# Fitting a minibinder to an MbcA/ParS/Xre antitoxin

A tryptophan on one of the target's helices marks this binding site, with leucines, a phenylalanine and a methionine nearby and charged residues around them. The target is an MbcA/ParS/Xre family antitoxin from Burkholderiales, possibly just one domain of it.

Target sequence: MHASIDRPRVQSSFWALPARGLERNWRSQWNRLVDQFADSDPLTLYQAVEEGVPASTVVLLSKAFGEPALQVLDMLGLPETTYRRKAEAGEALPEVAAHRAIALMRVVARLRQLLAESGDAERTQDFDLEGWFSAWIKEPLPELGGATPAALLRNPEGQRVIDTLLERMRGGLPA

Starting 73-residue minibinder: MVDEEALRRAMSSLFFFFLLHYSSMKRRGLDREEIKREFLEKVREDMPDVPDYTRYAEEFFDELYDKAAEIYR

Here is the predicted structure of the unmutated complex.
């Protein structure tokens, strides 16, 4: 038969978030996605962007950071009314908010990698990394000239400053 | 005490920085004073452009150490 036989199979979604019940089973989904960011090659990350970041990702961020959804929306620069429309329709976040959500998750993934590389991962698994991260990103830091990590993570140049800071903290380990 | 907020702000990053190196220094058999000297040298070497960062790390070393030790208890 014809063209339909040659059509490639659709790959599993990167996000694969359930439409319902996410608030009860958020932790497994969060850990899966953070691990995917830690392990993903550039093509897989491209596909995650092309799929669109689900509006329900706000729920994951809220649960993981222990922050109200409104605080997460503020971090993403996303109006509440826009978020509610997107969430009800099962739609993706607007582009700027989507990239900011990815930036937050990517930095958490890097922090987990650093912590795992530095010690006994079993001994540190009870450390509330996400709670520490949530507090840390809101603080004006002397090592950032008084800027907050949250403000820097809003754009690619600020994200690069954060990446450099984390590598300086890593220091003394082989690159 | 005069600049408590600035000190608190530096503590968050310094704690994570110290935590990343604590286990390795303990496995090398370093005692607390040796760990302090090595960490302060690392802060000086890796963060030379941050005003007063080494002084903050020294001033709060006992809290940094106690928190890391509790995690690795």
């Amino acid at each position: 038969m014809h063209a339909s036989i040659d059509r490639p199979r659709v790959q599993s979604s990167f996000w694969a978030l359930p439409a319902r019940g996410l608030e009860r089973n958020w932790r497994s989904q969060w850990n899966r996605l953070v691990d995917q960011f830690a392990d993903s090659d550039p093509l897989t990350l491209y596909q995650a962007v092309e799929e669109g970041v689900p509006a329900s990702t706000v729920v994951l961020l809220s649960k993981a950071f222990g922050e109200p959804a409104l605080q997460v929306l503020d971090m993403l620069g996303l109006p509440e009314t826009t978020y509610r429309r997107k969430a009800e329709a099962g739609e993706a976040l607007p582009e700027v908010a989507a990239h900011r959500a990815i930036a937050l998750m990517r930095v958490v993934a890097r922090l987990r990698q650093l912590l795992a590389e530095s010690g006994d991962a079993e001994r540190t698994q009870d450390f509330d990394l996400e709670g520490w991260f949530s507090a840390w990103i809101k603080e004006p830091l002397p090592e950032l000239g008084g800027a907050t990590p949250a403000a820097l993570l809003r754009n690619p140049e600020g994200q690069r400053v954060i990446d450099t800071l984390l590598e300086r903290m890593r220091g003394g380990l082989p690159a | 005490m005069v600049d408590e907020e600035a000190l608190r702000r530096a503590m968050s990053s310094l704690f994570f920085f110290f935590l990343l190196h604590y286990s390795s220094m303990k496995r090398r058999g370093l005692d607390r004073e040796e760990i302090k000297r090595e960490f302060l040298e690392k802060v000086r070497e890796d963060m030379p452009d941050v005003p007063d960062y080494t002084r903050y790390a020294e001033e709060f070393f006992d809290e940094l150490y106690d928190k890391a030790a509790e995690i690795y208890r």

All structures and binding effects here come from computation, not experiment. Each round mutates the best design so far and is compared with it. Residues numbered above 100 belong to the target, and the rest to the binder.

## Round 1: R27K

Q: Arg27, on the binder's first helix, only grazes Ser118 and Gly119. Would you keep R27K or drop it?

A: Either way; predicted binding doesn't shift, so Arg27 stays. Lysine makes no lasting contact, and the arginine probably offered little to lose.

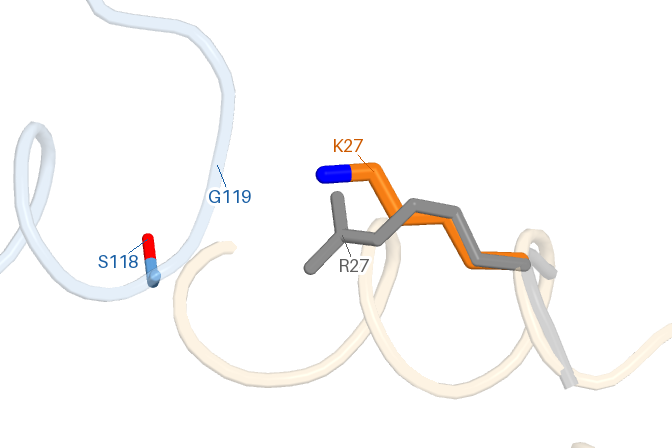
R27K beside Ser118 and Gly119, with the old side chain gray, the new one orange and target residues blue. Only one of the repeated predictions is pictured each time, with dashes for its possible hydrogen bonds; the text goes by what most predictions agree on, which may be fewer bonds.

## Round 2: L20M/K42W/D49E

Q: Leu20 on helix 1 rests against Leu114, Leu115 and Met169. Lys42 on helix 2 hydrogen-bonds to the Gly171 backbone, and the loop residue Asp49 forms a salt bridge with Arg168. Is L20M/K42W/D49E a stronger binder than the best design so far?

A: No, it is predicted to be far weaker and is discarded. Met20 gains a backbone hydrogen bond to Ser118 but loses Leu115, Trp42 trades its hydrogen bond for contact with Gly172, and Glu49 keeps the bridge. The binder's Met47 also leaves Leu165 and Met169. Looser hydrophobic packing may be responsible, though no mutation can be singled out.

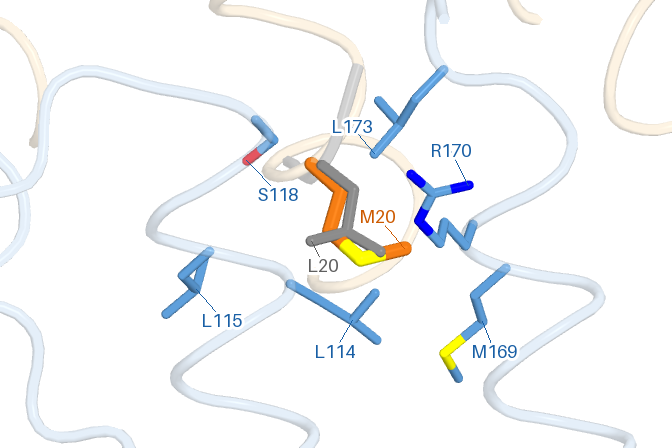
L20M among Leu114, Leu115, Ser118 and Met169.

## Round 3: Y53F

Q: Tyr53, on helix 3, lies against Glu143 and hydrogen-bonds to it. Is Y53F an upgrade?

A: No, more of a sidegrade in the model, so Tyr53 remains. Phenylalanine keeps the packing without the hydrogen bond, suggesting that the hydroxyl is dispensable.

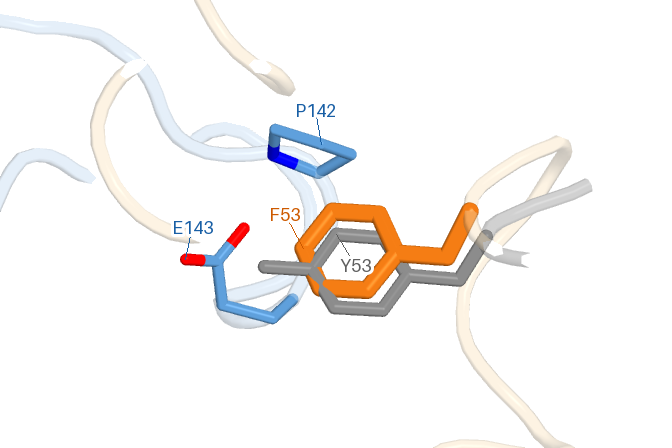
Y53F next to Pro142 and Glu143.

## Round 4: D46Q

Q: Asp46, at the end of helix 2, shares a backbone hydrogen bond with Arg168. In which direction does D46Q shift affinity?

A: Upward; predicted affinity rises, and this becomes the best design so far. Gln46 lies against Arg168 without that bond, while Arg9 gains a salt bridge to Glu139 and some packing elsewhere is lost. The longer, neutral side chain may fit better along the arginine's hydrocarbon stem.

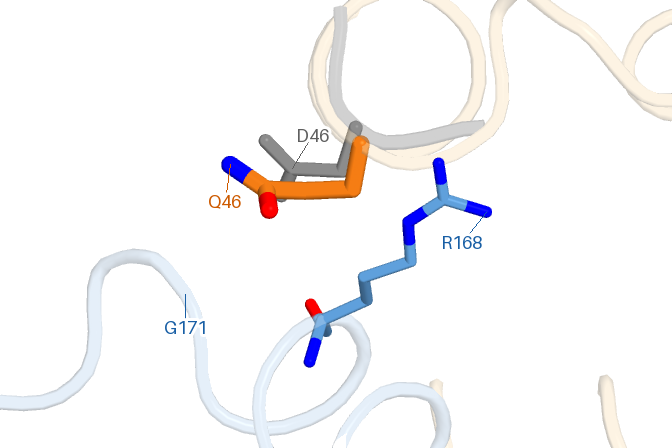
D46Q near Arg168 and Gly171.

## Round 5: Y53N

Q: Tyr53 still offers Glu143 both its ring and its hydroxyl. Would you keep Y53N or drop it?

A: Either way; computed binding holds level, and tyrosine stays. Asparagine preserves the hydrogen bond but not the packing, the reverse of phenylalanine. Apparently either kind of contact is enough.

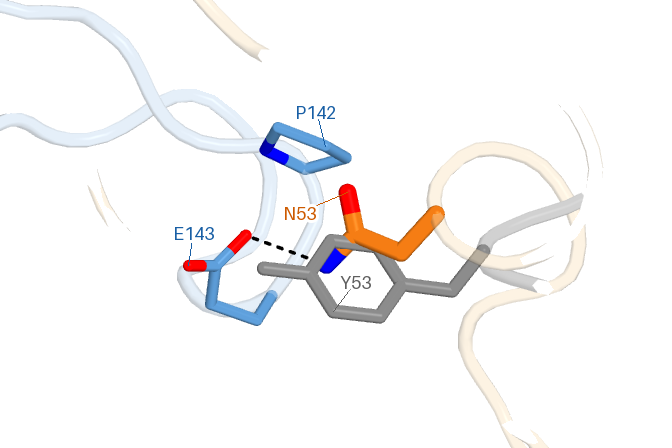
Y53N beside Pro142 and Glu143.

## Round 6: A6R

Q: Ala6, early in helix 1, just brushes Pro142. Does A6R make a stronger binder?

A: No, an equivalent one by prediction, and it is not adopted. Arginine also only skims the proline, probably leaving its charge in solvent.

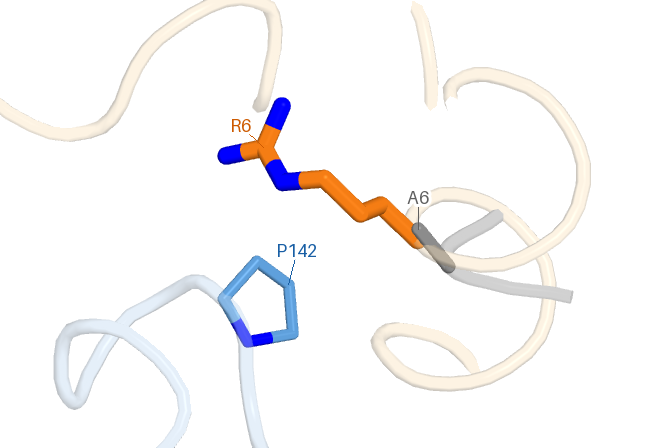
A6R near Pro142.

## Round 7: S13T/F16M/S23D

Q: Along helix 1, Ser13 hydrogen-bonds to Trp136 and Glu143, and Phe16 nestles among Leu111, Leu115, Phe127 and Trp132. Ser23 touches and hydrogen-bonds to Asp120. Is S13T/F16M/S23D an upgrade?

A: Yes, a predicted upgrade, and all three are carried forward. Thr13 retains the hydrogen bonds and adds packing against Glu143 and Met169. Met16 gives up the leucines, holds Phe127 and Trp132, and reaches Met169. Asp23 meets Gly119 and bonds to the Asp120 backbone, and Phe15 now touches Trp132.

Threonine's extra methyl and methionine's flexibility may fill the site more snugly, but the credit cannot be divided among the three.

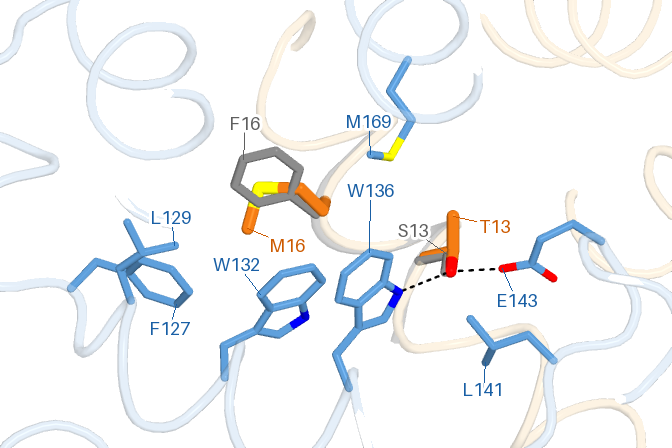
F16M and S13T with Phe127, Trp132, Trp136, Glu143 and Met169.

## Round 8: R27K/Y53F/Y72H

Q: Arg27 skirts Ser118, Gly119 and Asp120, while Tyr53 engages Glu143. Tyr72, ending helix 3, leans on Arg123 and Thr124 and has a backbone hydrogen bond with Arg123. Which way does R27K/Y53F/Y72H move affinity?

A: Downward; computed affinity drops, so the variant is set aside. Lys27 grazes Gly119, Phe53 keeps only its packing, and His72 scarcely reaches Arg123. The first two were neutral alone on the starting design, making the smaller, more polar histidine the likeliest cause, although it is never tried alone.

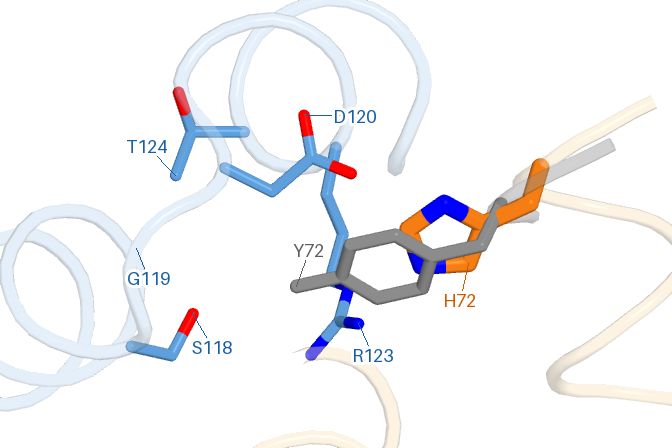
Y72H with Asp120, Arg123 and Thr124.

## Round 9: S12L

Q: Ser12, on helix 1, hydrogen-bonds to Trp132 through both side chain and backbone. Would you keep S12L or drop it?

A: Either way; modelled binding is about the same, and serine is retained. Leucine keeps the backbone bond and touches Ala135, Trp136 and Glu139. That packing may offset losing the side-chain bond and Phe15's contact with Trp132.

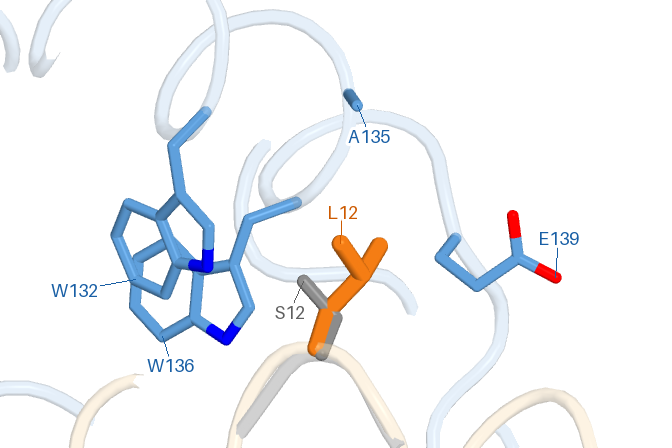
S12L among Trp132, Ala135, Trp136 and Glu139.

## Round 10: E5R

Q: Glu5, near the start of helix 1, has no persistent partner on the target. Is the E5R variant a stronger binder?

A: No, it is predicted to be equivalent, so Glu5 stays. Arginine finds no partner either, which is presumably why reversing the charge matters so little.

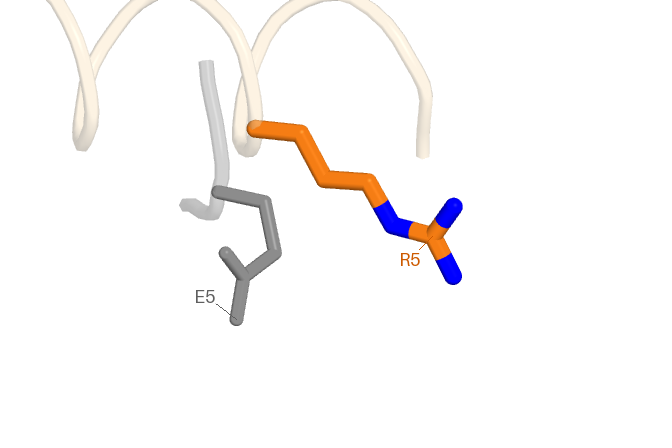
E5R, with no target residue close enough to draw.

## Round 11: S12D/L20K/Y53R

Q: Ser12 bonds to Trp132 and Tyr53 to Glu143, while Leu20 sits among Leu114, Leu115, Ser118 and Met169. Is S12D/L20K/Y53R an upgrade?

A: No, a large predicted downgrade, and it is rejected. The variant cannot be reliably placed on the target, so its contacts are unknown. Burying lysine's charge in Leu20's greasy patch is a plausible cause, but the other new charges could contribute.

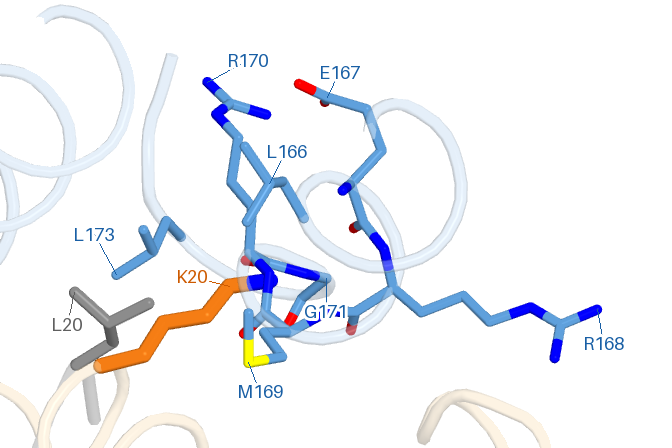
L20K laid onto the earlier design's pose, near Arg168, Met169, Arg170 and Leu173.

## Round 12: R9G

Q: Arg9, on helix 1, lies against Pro140. In which direction does R9G shift affinity?

A: Neither; affinity is expected to be unchanged, and arginine remains. Glycine makes only glancing contact with Trp136 and residues 139–141, and Thr13 loses its hold on Glu143 and Met169. New contacts from Arg8 to Glu139 and Tyr53 to Pro142 may compensate.

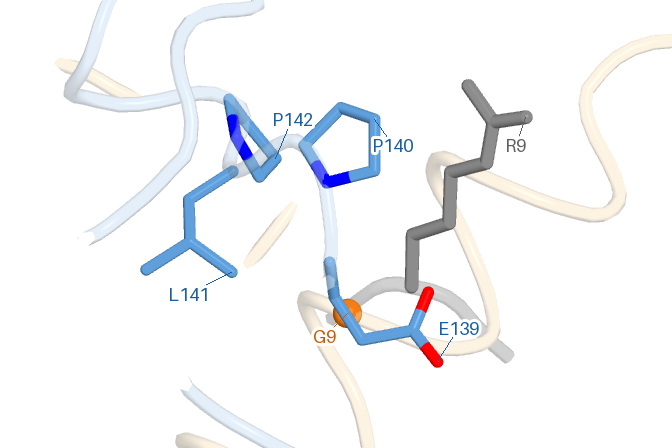
R9G beside Glu139, Pro140, Leu141 and Pro142.

## Round 13: A6E

Q: In the best design so far, Ala6 has no consistent target contact. Would you keep A6E or drop it?

A: Either way; predicted binding doesn't move, so alanine stays. Glutamate reaches Pro142 to no apparent benefit. With both charges tolerated, this position seems peripheral.

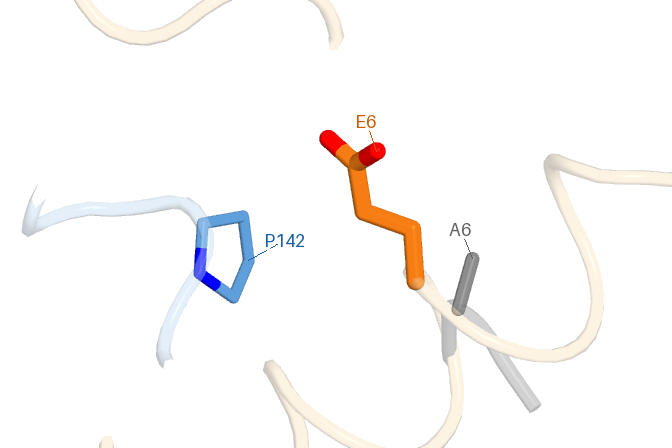
A6E next to Pro142.

## Round 14: R8N

Q: Arg8, on helix 1, makes no sustained contact with the target. Is R8N a stronger binder than the best design so far?

A: No, it is computed to be weaker, and Arg8 is kept. Asparagine has no stable partner either. Thr13 loses its packing, and Met47 slips off Arg168, but the contacts give no clear explanation. Asparagine's poor fit to helices, or lost attraction to Glu139, might matter.

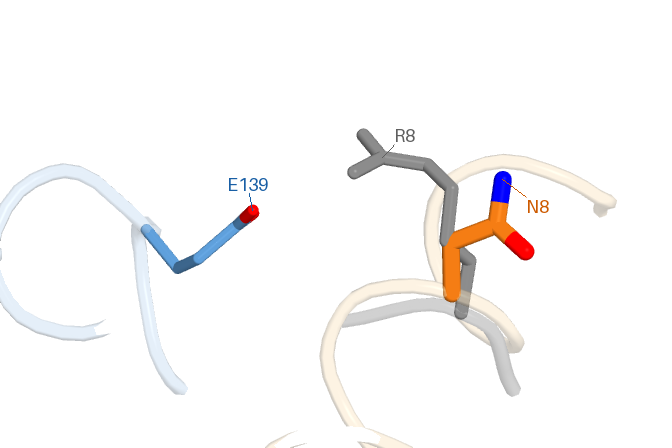
R8N near Glu139.

## Round 15: F17W

Q: Phe17, midway along helix 1, presses against Met169. Is F17W an upgrade?

A: No, a predicted sidegrade, so phenylalanine remains. Tryptophan keeps the packing and hydrogen-bonds to the Met169 backbone. However, His21 loses its bond to Gly171 and Met47 leaves Leu165, perhaps cancelling the gain.

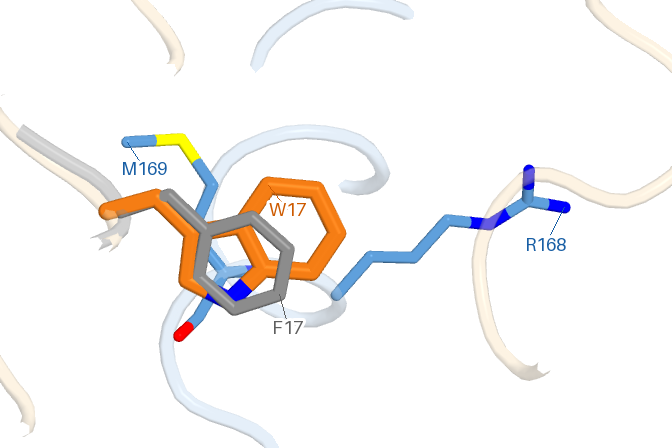
F17W against Arg168 and Met169.

## The resulting design

The best design overall comes from round 7 and carries S13T/F16M/S23D/D46Q. It is predicted to bind better than the start, with a confidently modelled interface.

Final sequence: MVDEEALRRAMSTLFMFFLLHYDSMKRRGLDREEIKREFLEKVREQMPDVPDYTRYAEEFFDELYDKAAEIYR

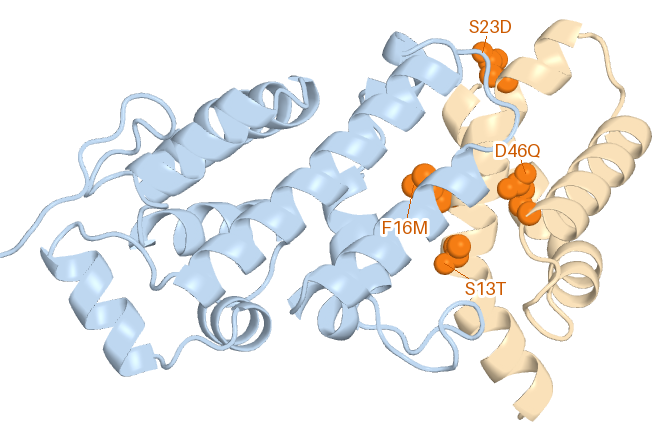
The final complex, with the target pale blue, the binder pale orange and side chains that differ from the start as orange spheres.

## What this target wants

The predictions favor a helix with a hydrophobic face. Phe15 and Met16 cover Phe127 and Trp132, Leu19 and Leu20 meet the target's leucines, and an aromatic at 17 rests on Met169. Polar groups flank this face: Thr13 bonds to Trp136 and Glu143, His21 to the Met169 and Gly171 backbone, and Asp23 to the Asp120 backbone. Met16, Thr13 and Asp23 are supported only as a set.

Around Arg168, the models prefer glutamine to aspartate at 46, with Met47 and the Asp49 salt bridge alongside. Tyr72 against Arg123 and Thr124 looks worth preserving. Positions 5, 6, 9 and 27 tolerate the single mutations tried, as do 12 with leucine and 53 with phenylalanine or asparagine.

The predictions argue against asparagine at 8 and, less certainly, histidine at 72. They most strongly disfavor the variants that replace Leu20, though both carry other mutations, so the safer course is to keep that leucine and leave charges out of the hydrophobic face.